Student: The target is an aldolase from Magnetospirillum, with this sequence: MDGPATRHDAKFSHDQDRAFRARIRAVRALGQWAAGRLGLAGAEAESYARSLVETDFELPGDDDVIARLMADLPAGSVGAEEIRLKLLSLIAEEEAGS

The starting minibinder is: MSEKEREEEEFREYAIMFLKSQIRAVKRAKKEGKYSKRLKREIRLFRRYAKFFLYKYKDNEDFEEVRELAKELLDLLDQ

The two are predicted to dock like this:
């Protein structure tokens, strides 16, 4: 099926851009949250959040981001499901408030 | 610089990061000699993002690197 090759391509592309930007902001926010738990602040926290966005870009989906945070955060301090729910909440906030 | 201009500059850097990451992923798959079915499906989305960046920023001098990377990604996907 061809779907997005129709005259609605511009609207679809606009929605895709908005979703892309919202996800970036959400993953940055997740990275800032994780950086706080790691004791990072200022430029170090910003660098961590940026690197988490880069992790998110490597493959579609949430698994790589969750795996990285599980590896970086102190063992037993948070669970993978907690991180997944936090990310979903942040995405919803960025899509609603942006 | 306005807040809107600063936000667009930050987005430009993330667009560059995104495109470079996808280029690395495609180059890795080509070096290994195969694309999985999952990667082939997700590459369709990569193609759409690259075409979108070329369209949206076709006349924007500040996004020349974004356009160049988008073209590189599309060329890789067509090989």
């Amino acid at each position: 099926m061809d779907g997005p090759a129709t005259r609605h391509d511009a609207k679809f592309s606009h929605d895709q851009d908005r979703a892309f930007r919202a996800r970036i902001r959400a993953v940055r926010a997740l990275g800032q949250w994780a950086a706080g738990r790691l004791g990072l602040a200022g430029a170090e926290a910003e660098s961590y959040a940026r690197s988490l966005v880069e992790t998110d870009f490597e493959l579609p989906g949430d698994d790589d981001v969750i795996a990285r945070l599980m590896a970086d955060l102190p063992a037993g301090s948070v669970g993978a499901e907690e991180i997944r729910l936090k990310l979903l909440s942040l995405i919803a906030e960025e899509e609603a408030g942006s | 610089m306005s807040e809107k201009e600063r936000e667009e500059e930050e987005f430009r850097e993330y667009a560059i990061m995104f495109l470079k990451s996808q280029i690395r992923a495609v180059k890795r798959a080509k070096k290994e000699g195969k694309y999985s079915k999952r990667l082939k499906r997700e590459i369709r989305l990569f193609r759409r993002y690259a075409k979108f960046f070329l369209y949206k920023y076709k006349d924007n001098e500040d996004f020349e690197e974004v356009r160049e990377l988008a073209k590189e990604l599309l060329d890789l996907l067509d090989q």

Tutor: Every structure and outcome we discuss is a computed prediction, and none is an experimental measurement.

Student: What does E8D/M17Y do in the binder's first helix?

Tutor: The modelled interface deteriorates sharply. In the starting design, binder E8 forms a salt bridge with target R21, and M17 lies across target R50, V53, E54 and F57. The mutant cannot be placed reliably, so its contacts are unknown. Aspartate may fall short, or tyrosine may be too bulky. The start remains our reference, the best design so far.

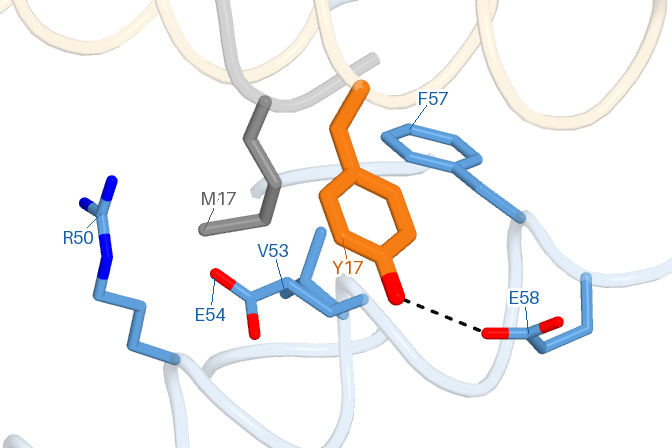
M17Y beside target R50, V53, E54, F57 and E58, with the old side chain gray, the new one orange and target residues blue. These views use one predicted model apiece and draw its polar contacts as dashes; the text goes by what most predictions agree on, which may be fewer bonds.

Student: What about Y14W/M17L, on the same helix?

Tutor: The modelled interface deteriorates. Binder Y14 touches target I24, R28 and V53 and hydrogen-bonds to R28. Tryptophan adds target R50 and F57 but loses that bond. Branched L17 retains only target F57, and binder R24 loses its salt bridge to target E54. The broader ring apparently does not cover these losses.

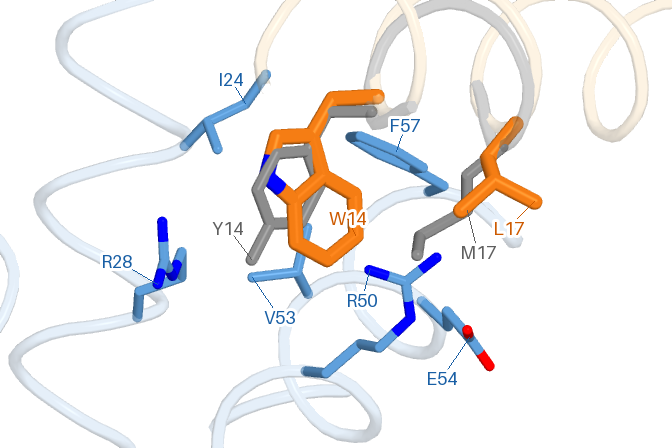
Y14W/M17L with target I24, R28, R50, V53, E54 and F57.

Student: And R48V/Y57Q, in the second helix?

Tutor: With this pair the modelled interface deteriorates. Valine keeps the arginine's contact with target F12, but glutamine gives up binder Y57's hydrogen bond to target R21, perhaps for lack of reach. Binder F11 also slips off target I24.

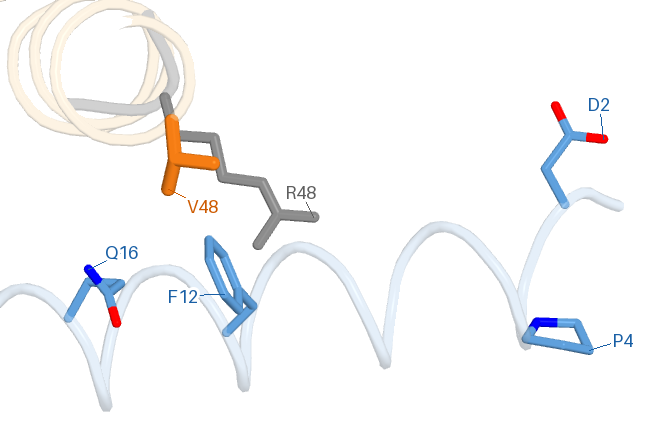
R48V with target D2, P4, F12 and Q16.

Student: How does E10M/S21A fare?

Tutor: The modelled interface improves, and this mutant becomes the reference. Binder position 10 trades a salt bridge with target R28 for methionine resting against that arginine, whose stem offers nonpolar surface. Alanine keeps the serine's contact with target F57 and generally favors a helix. Binder E7 gains a salt bridge to target R25, while binder F11 shifts from target F20 toward R25. Neither swap can take sole credit.

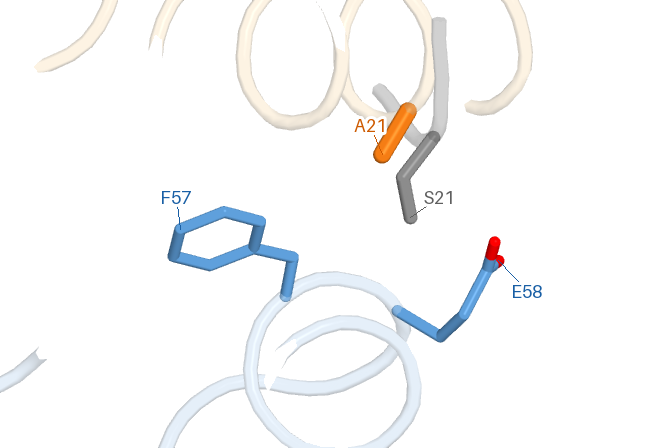
S21A with target F57 and E58.

Student: What happens with F11L/Y14W/R38K?

Tutor: The modelled interface deteriorates severely, leaving no trustworthy placement. In the reference, binder F11 covers target R21, I24 and R25, and Y14 sits beside it, bonded to target R28. Binder R38, in the second helix, touches target P60 and hydrogen-bonds to its backbone. Disturbing all three may remove too much support.

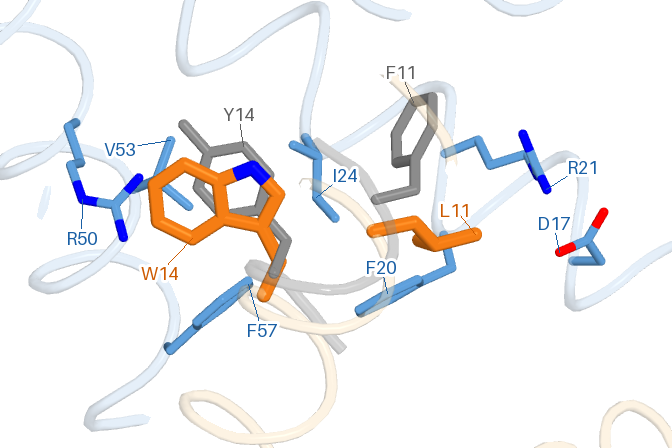
F11L/Y14W with target D17, F20, R21, I24, R50, V53 and F57.

Student: Suppose those first two positions become F11Y/Y14M.

Tutor: The modelled interface deteriorates. Binder Y11 stays against target R21 and I24 and hydrogen-bonds to R25. M14 touches target I24, R50, V53 and F57 but leaves R28 altogether. As with tryptophan, the bond to R28 is gone, which suggests that tyrosine's hydroxyl matters at position 14.

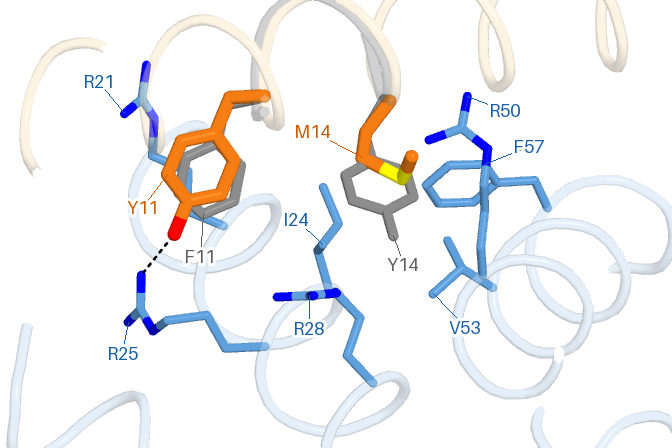
F11Y/Y14M with target R21, I24, R25, R28, R50, V53 and F57.

Student: What does M17S/Y57S give?

Tutor: A large deterioration of the modelled interface. Binder S17 reaches only target F57, abandoning R50, V53 and E54, and S57 cannot hold target R21. Binder Y14 picks up target R50, but two small serines probably leave too much surface uncovered.

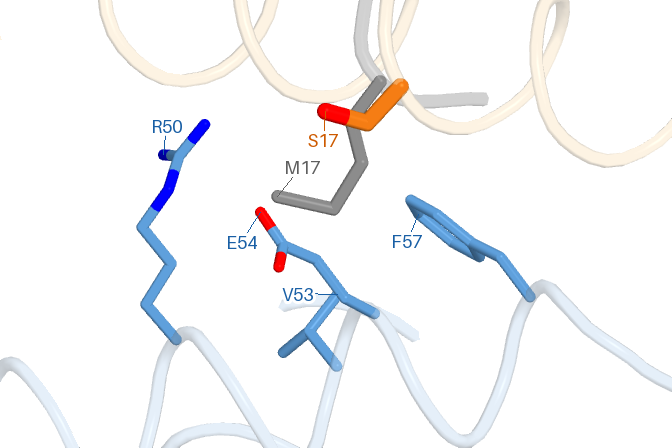
M17S with target R50, V53, E54 and F57.

Student: And M10S/E42L?

Tutor: Here the modelled interface deteriorates. Binder S10 loses methionine's contact with target R28, while L42, like the glutamate before it, rests on P60 in a target loop. The lost contact is the likelier cause, though the swaps are not separated.

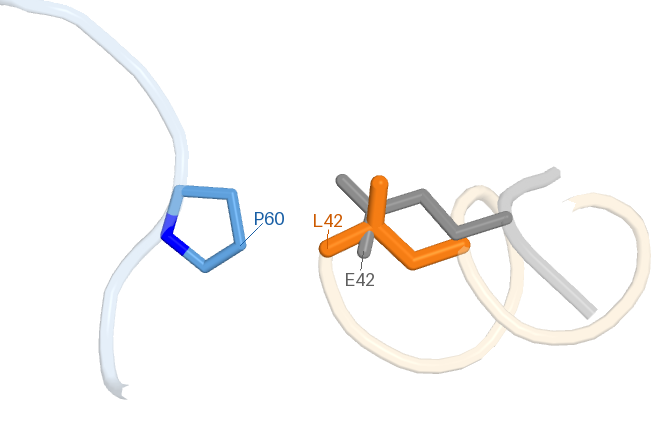
E42L with target P60.

Student: What comes of Q22K/F52M?

Tutor: The modelled interface improves, so both swaps enter the reference. Binder K22 preserves glutamine's hydrogen bond to the backbone of target F57. M52 keeps the phenylalanine's contacts with target S13 and D17 and adds Q16, and binder Y55 now meets target A10. A flexible chain may follow this polar stretch of helix more closely than a rigid ring.

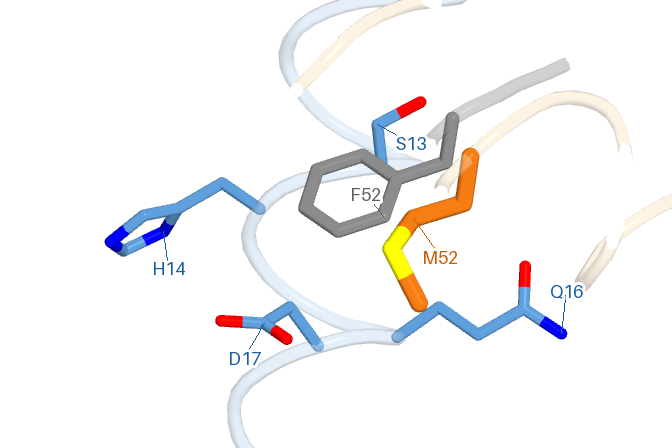
F52M with target S13, H14, Q16 and D17.

Student: How about E7S/K22V/Y49H?

Tutor: That combination makes the modelled interface deteriorate. Binder S7 loses the salt bridge to target R25, and valine's side chain cannot donate a hydrogen bond to the backbone of target F57. H49 still touches target Q16 and F20, as tyrosine does, and binder F46 gains target P60. The two missing polar links plausibly outweigh that gain.

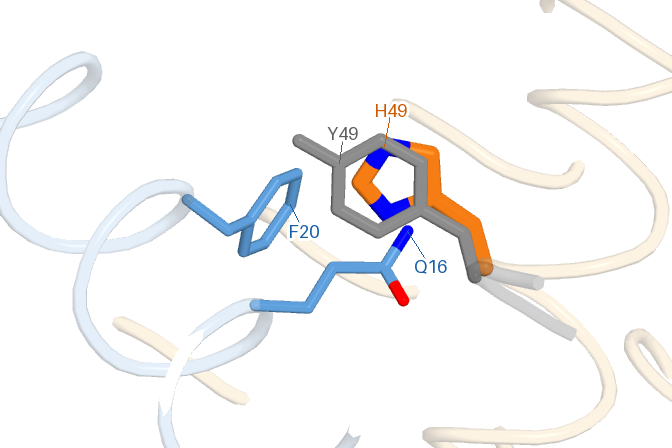
Y49H with target Q16 and F20.

Student: What is the result for R48Y/K56D?

Tutor: The modelled interface deteriorates. Binder R48 by now only grazes target Q16, whereas tyrosine lies against both F12 and Q16. Binder K56 has a salt bridge with target D17, although it also sits near the like charge of target R21. Aspartate loses the bridge and touches target S13 instead. Binder Y57 gains a hydrogen bond to D17, but placing one acid near another may cost more.

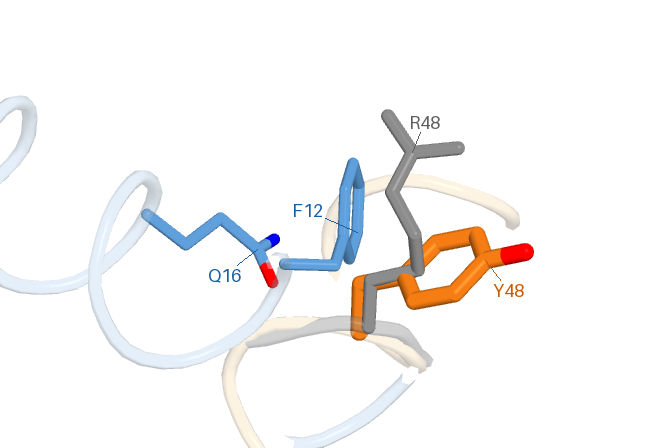
R48Y with target F12 and Q16.

Student: And F11E/Y14K/R38M?

Tutor: The modelled interface deteriorates drastically, and no dependable binding arrangement emerges. Both binder rings around target I24 become charged, and methionine cannot make binder R38's bond to the backbone of target P60. Charges probably suit the isoleucine poorly, and K14 could be repelled by target R28 and R50.

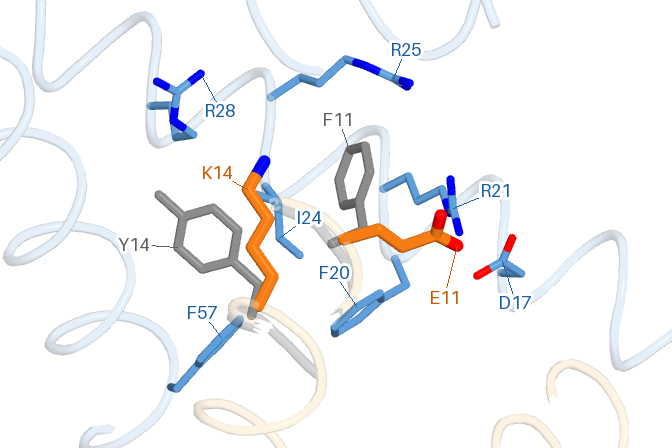
F11E/Y14K, laid onto the earlier design's pose, with target D17, F20, R21, I24, R25, R28 and F57.

Student: What about E42D/R48S/K56V, all in the second helix?

Tutor: The modelled interface improves, and all three carry forward. Binder D42 stays on target P60, and S48 turns a glancing contact with target Q16 into a hydrogen bond. V56 gives up the salt bridge but nestles against target S13, H14 and D17, with no positive charge beside R21. Binder Y57 now touches and hydrogen-bonds to target D17, while binder M17 loses target V53. That Y57 bond also appears with K56D, so it is not enough alone. Valine's neutral, snug fit may help, but no mutant isolates it.

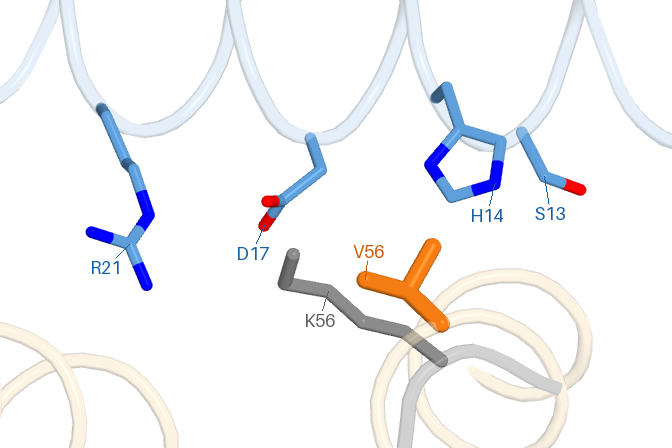
K56V with target S13, H14, D17 and R21.

Student: Where does R24T/D42M leave things?

Tutor: The modelled interface is essentially unchanged, and the reference stays. Binder R24, now paired with target E58, loses that salt bridge as threonine, while M42 keeps the contact with target P60. The bridge looks dispensable, unless the two swaps offset each other.

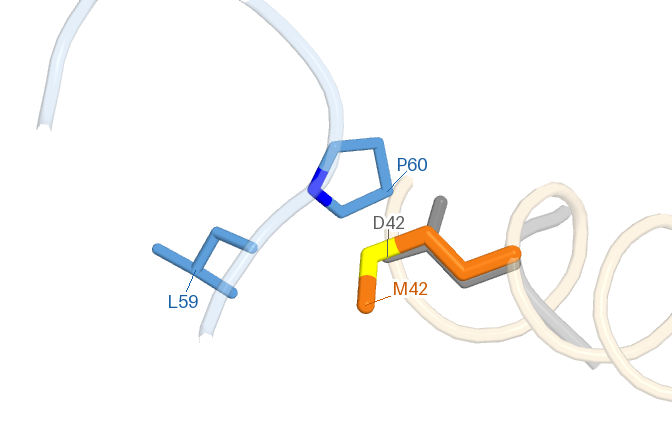
D42M with target L59 and P60.

Student: What does F11W/M52Y do?

Tutor: It makes the modelled interface deteriorate. Binder W11 retains target R21, I24 and R25, and Y52 adds target F20 to S13, Q16 and D17. However, binder E8 loses its salt bridge to target R21, and binder Y14 loses target R50 and F57. The bigger side chains may nudge their neighbors out of position.

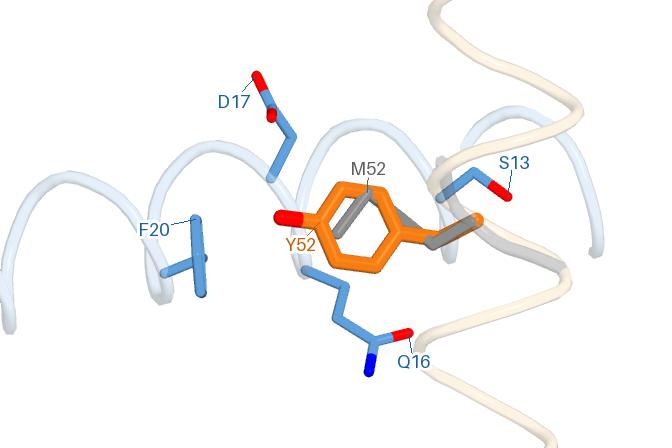
M52Y with target S13, Q16, D17 and F20.

Student: And E8Y/F11M/F53D?

Tutor: The modelled interface deteriorates steeply. Binder M11 keeps target R21, I24 and R25, but Y8 loses the salt bridge to R21, and D53 loses phenylalanine's contact with target F20. Nearby, binder V56 leaves target S13 and H14, and binder Y57 drops its bond to target D17. An acid facing the nonpolar F20 plausibly loosens this part of the second helix.

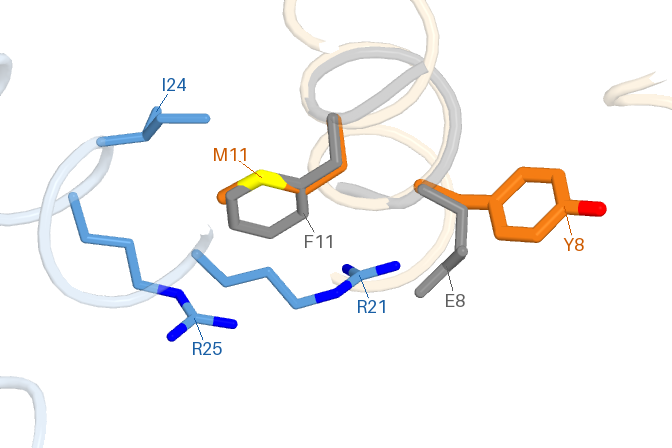
E8Y/F11M with target R21, I24 and R25.

Student: How does F11M/L39E compare with the reference?

Tutor: The modelled interface holds about level, so the reference stands. Binder M11 again covers target R21, I24 and R25, and position 39 has no lasting target contact as either leucine or glutamate. Methionine thus seems an adequate substitute at 11, which points to E8Y, F53D or both as the trouble in the previous mutant.

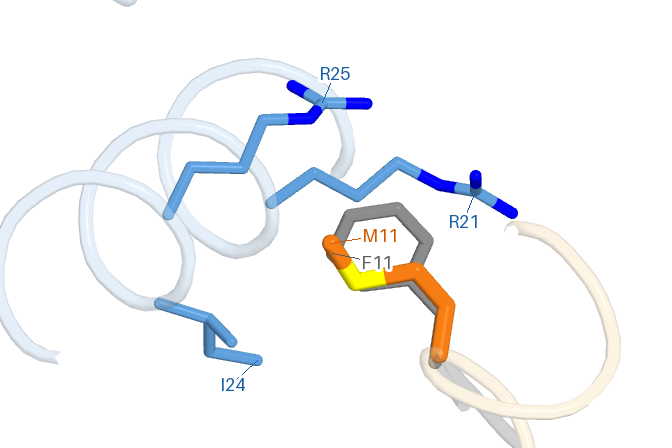
F11M with target R21, I24 and R25.

Student: Which design is best overall?

Tutor: The one carrying E10M/S21A/Q22K/E42D/R48S/F52M/K56V. Its modelled interface is confidently predicted and greatly improved over the start.

Its sequence is: MSEKEREEEMFREYAIMFLKAKIRAVKRAKKEGKYSKRLKRDIRLFRSYAKMFLYVYKDNEDFEEVRELAKELLDLLDQ

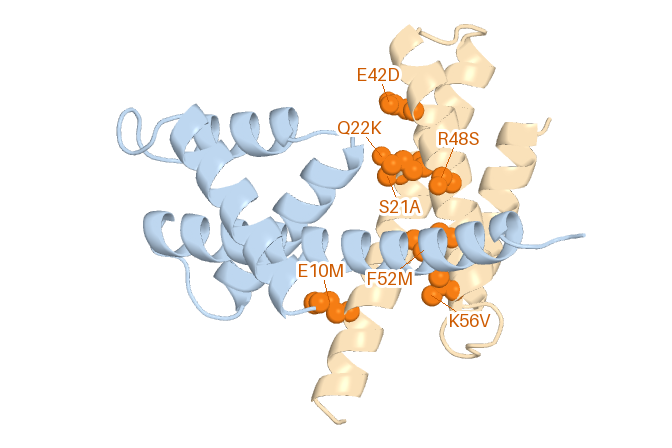
The whole final complex, with the target pale blue, the binder pale orange and side chains that differ from the start as orange spheres.

Student: So what does this target want from a binder?

Tutor: The predictions favor nonpolar cover over target F20, I24 and F57, ringed by polar links, though the paired and triple swaps make single-position lessons tentative. On the binder's first helix, that means phenylalanine or methionine at 11, tyrosine at 14 to bond with target R28, and a long, flexible methionine at 17. Binder F18 touches target F20 and F57, though no mutant tests it. Around these, the favored design has methionine at 10, alanine at 21, a hydrogen-bond donor at 22 for the target F57 backbone, and glutamates at 7, 8 and 13 facing target R25, R21 and R50.

On the second helix, the predictions favor rings at 49 and 53 against target F20, and tyrosine at 57 bonding to target D17 and R21. Modestly sized, uncharged S48, M52 and V56 follow the target's surface from S13 to D17. Binder positions 24, 39 and 42 appear more tolerant.

The predictions argue against charges at binder positions 11, 14 and 53, an acid at 56, added bulk at 11 and 52 together, and shortening M17 or Y57. Above all, avoid gaining extra touches at the expense of the binder's links to target R21 and R28.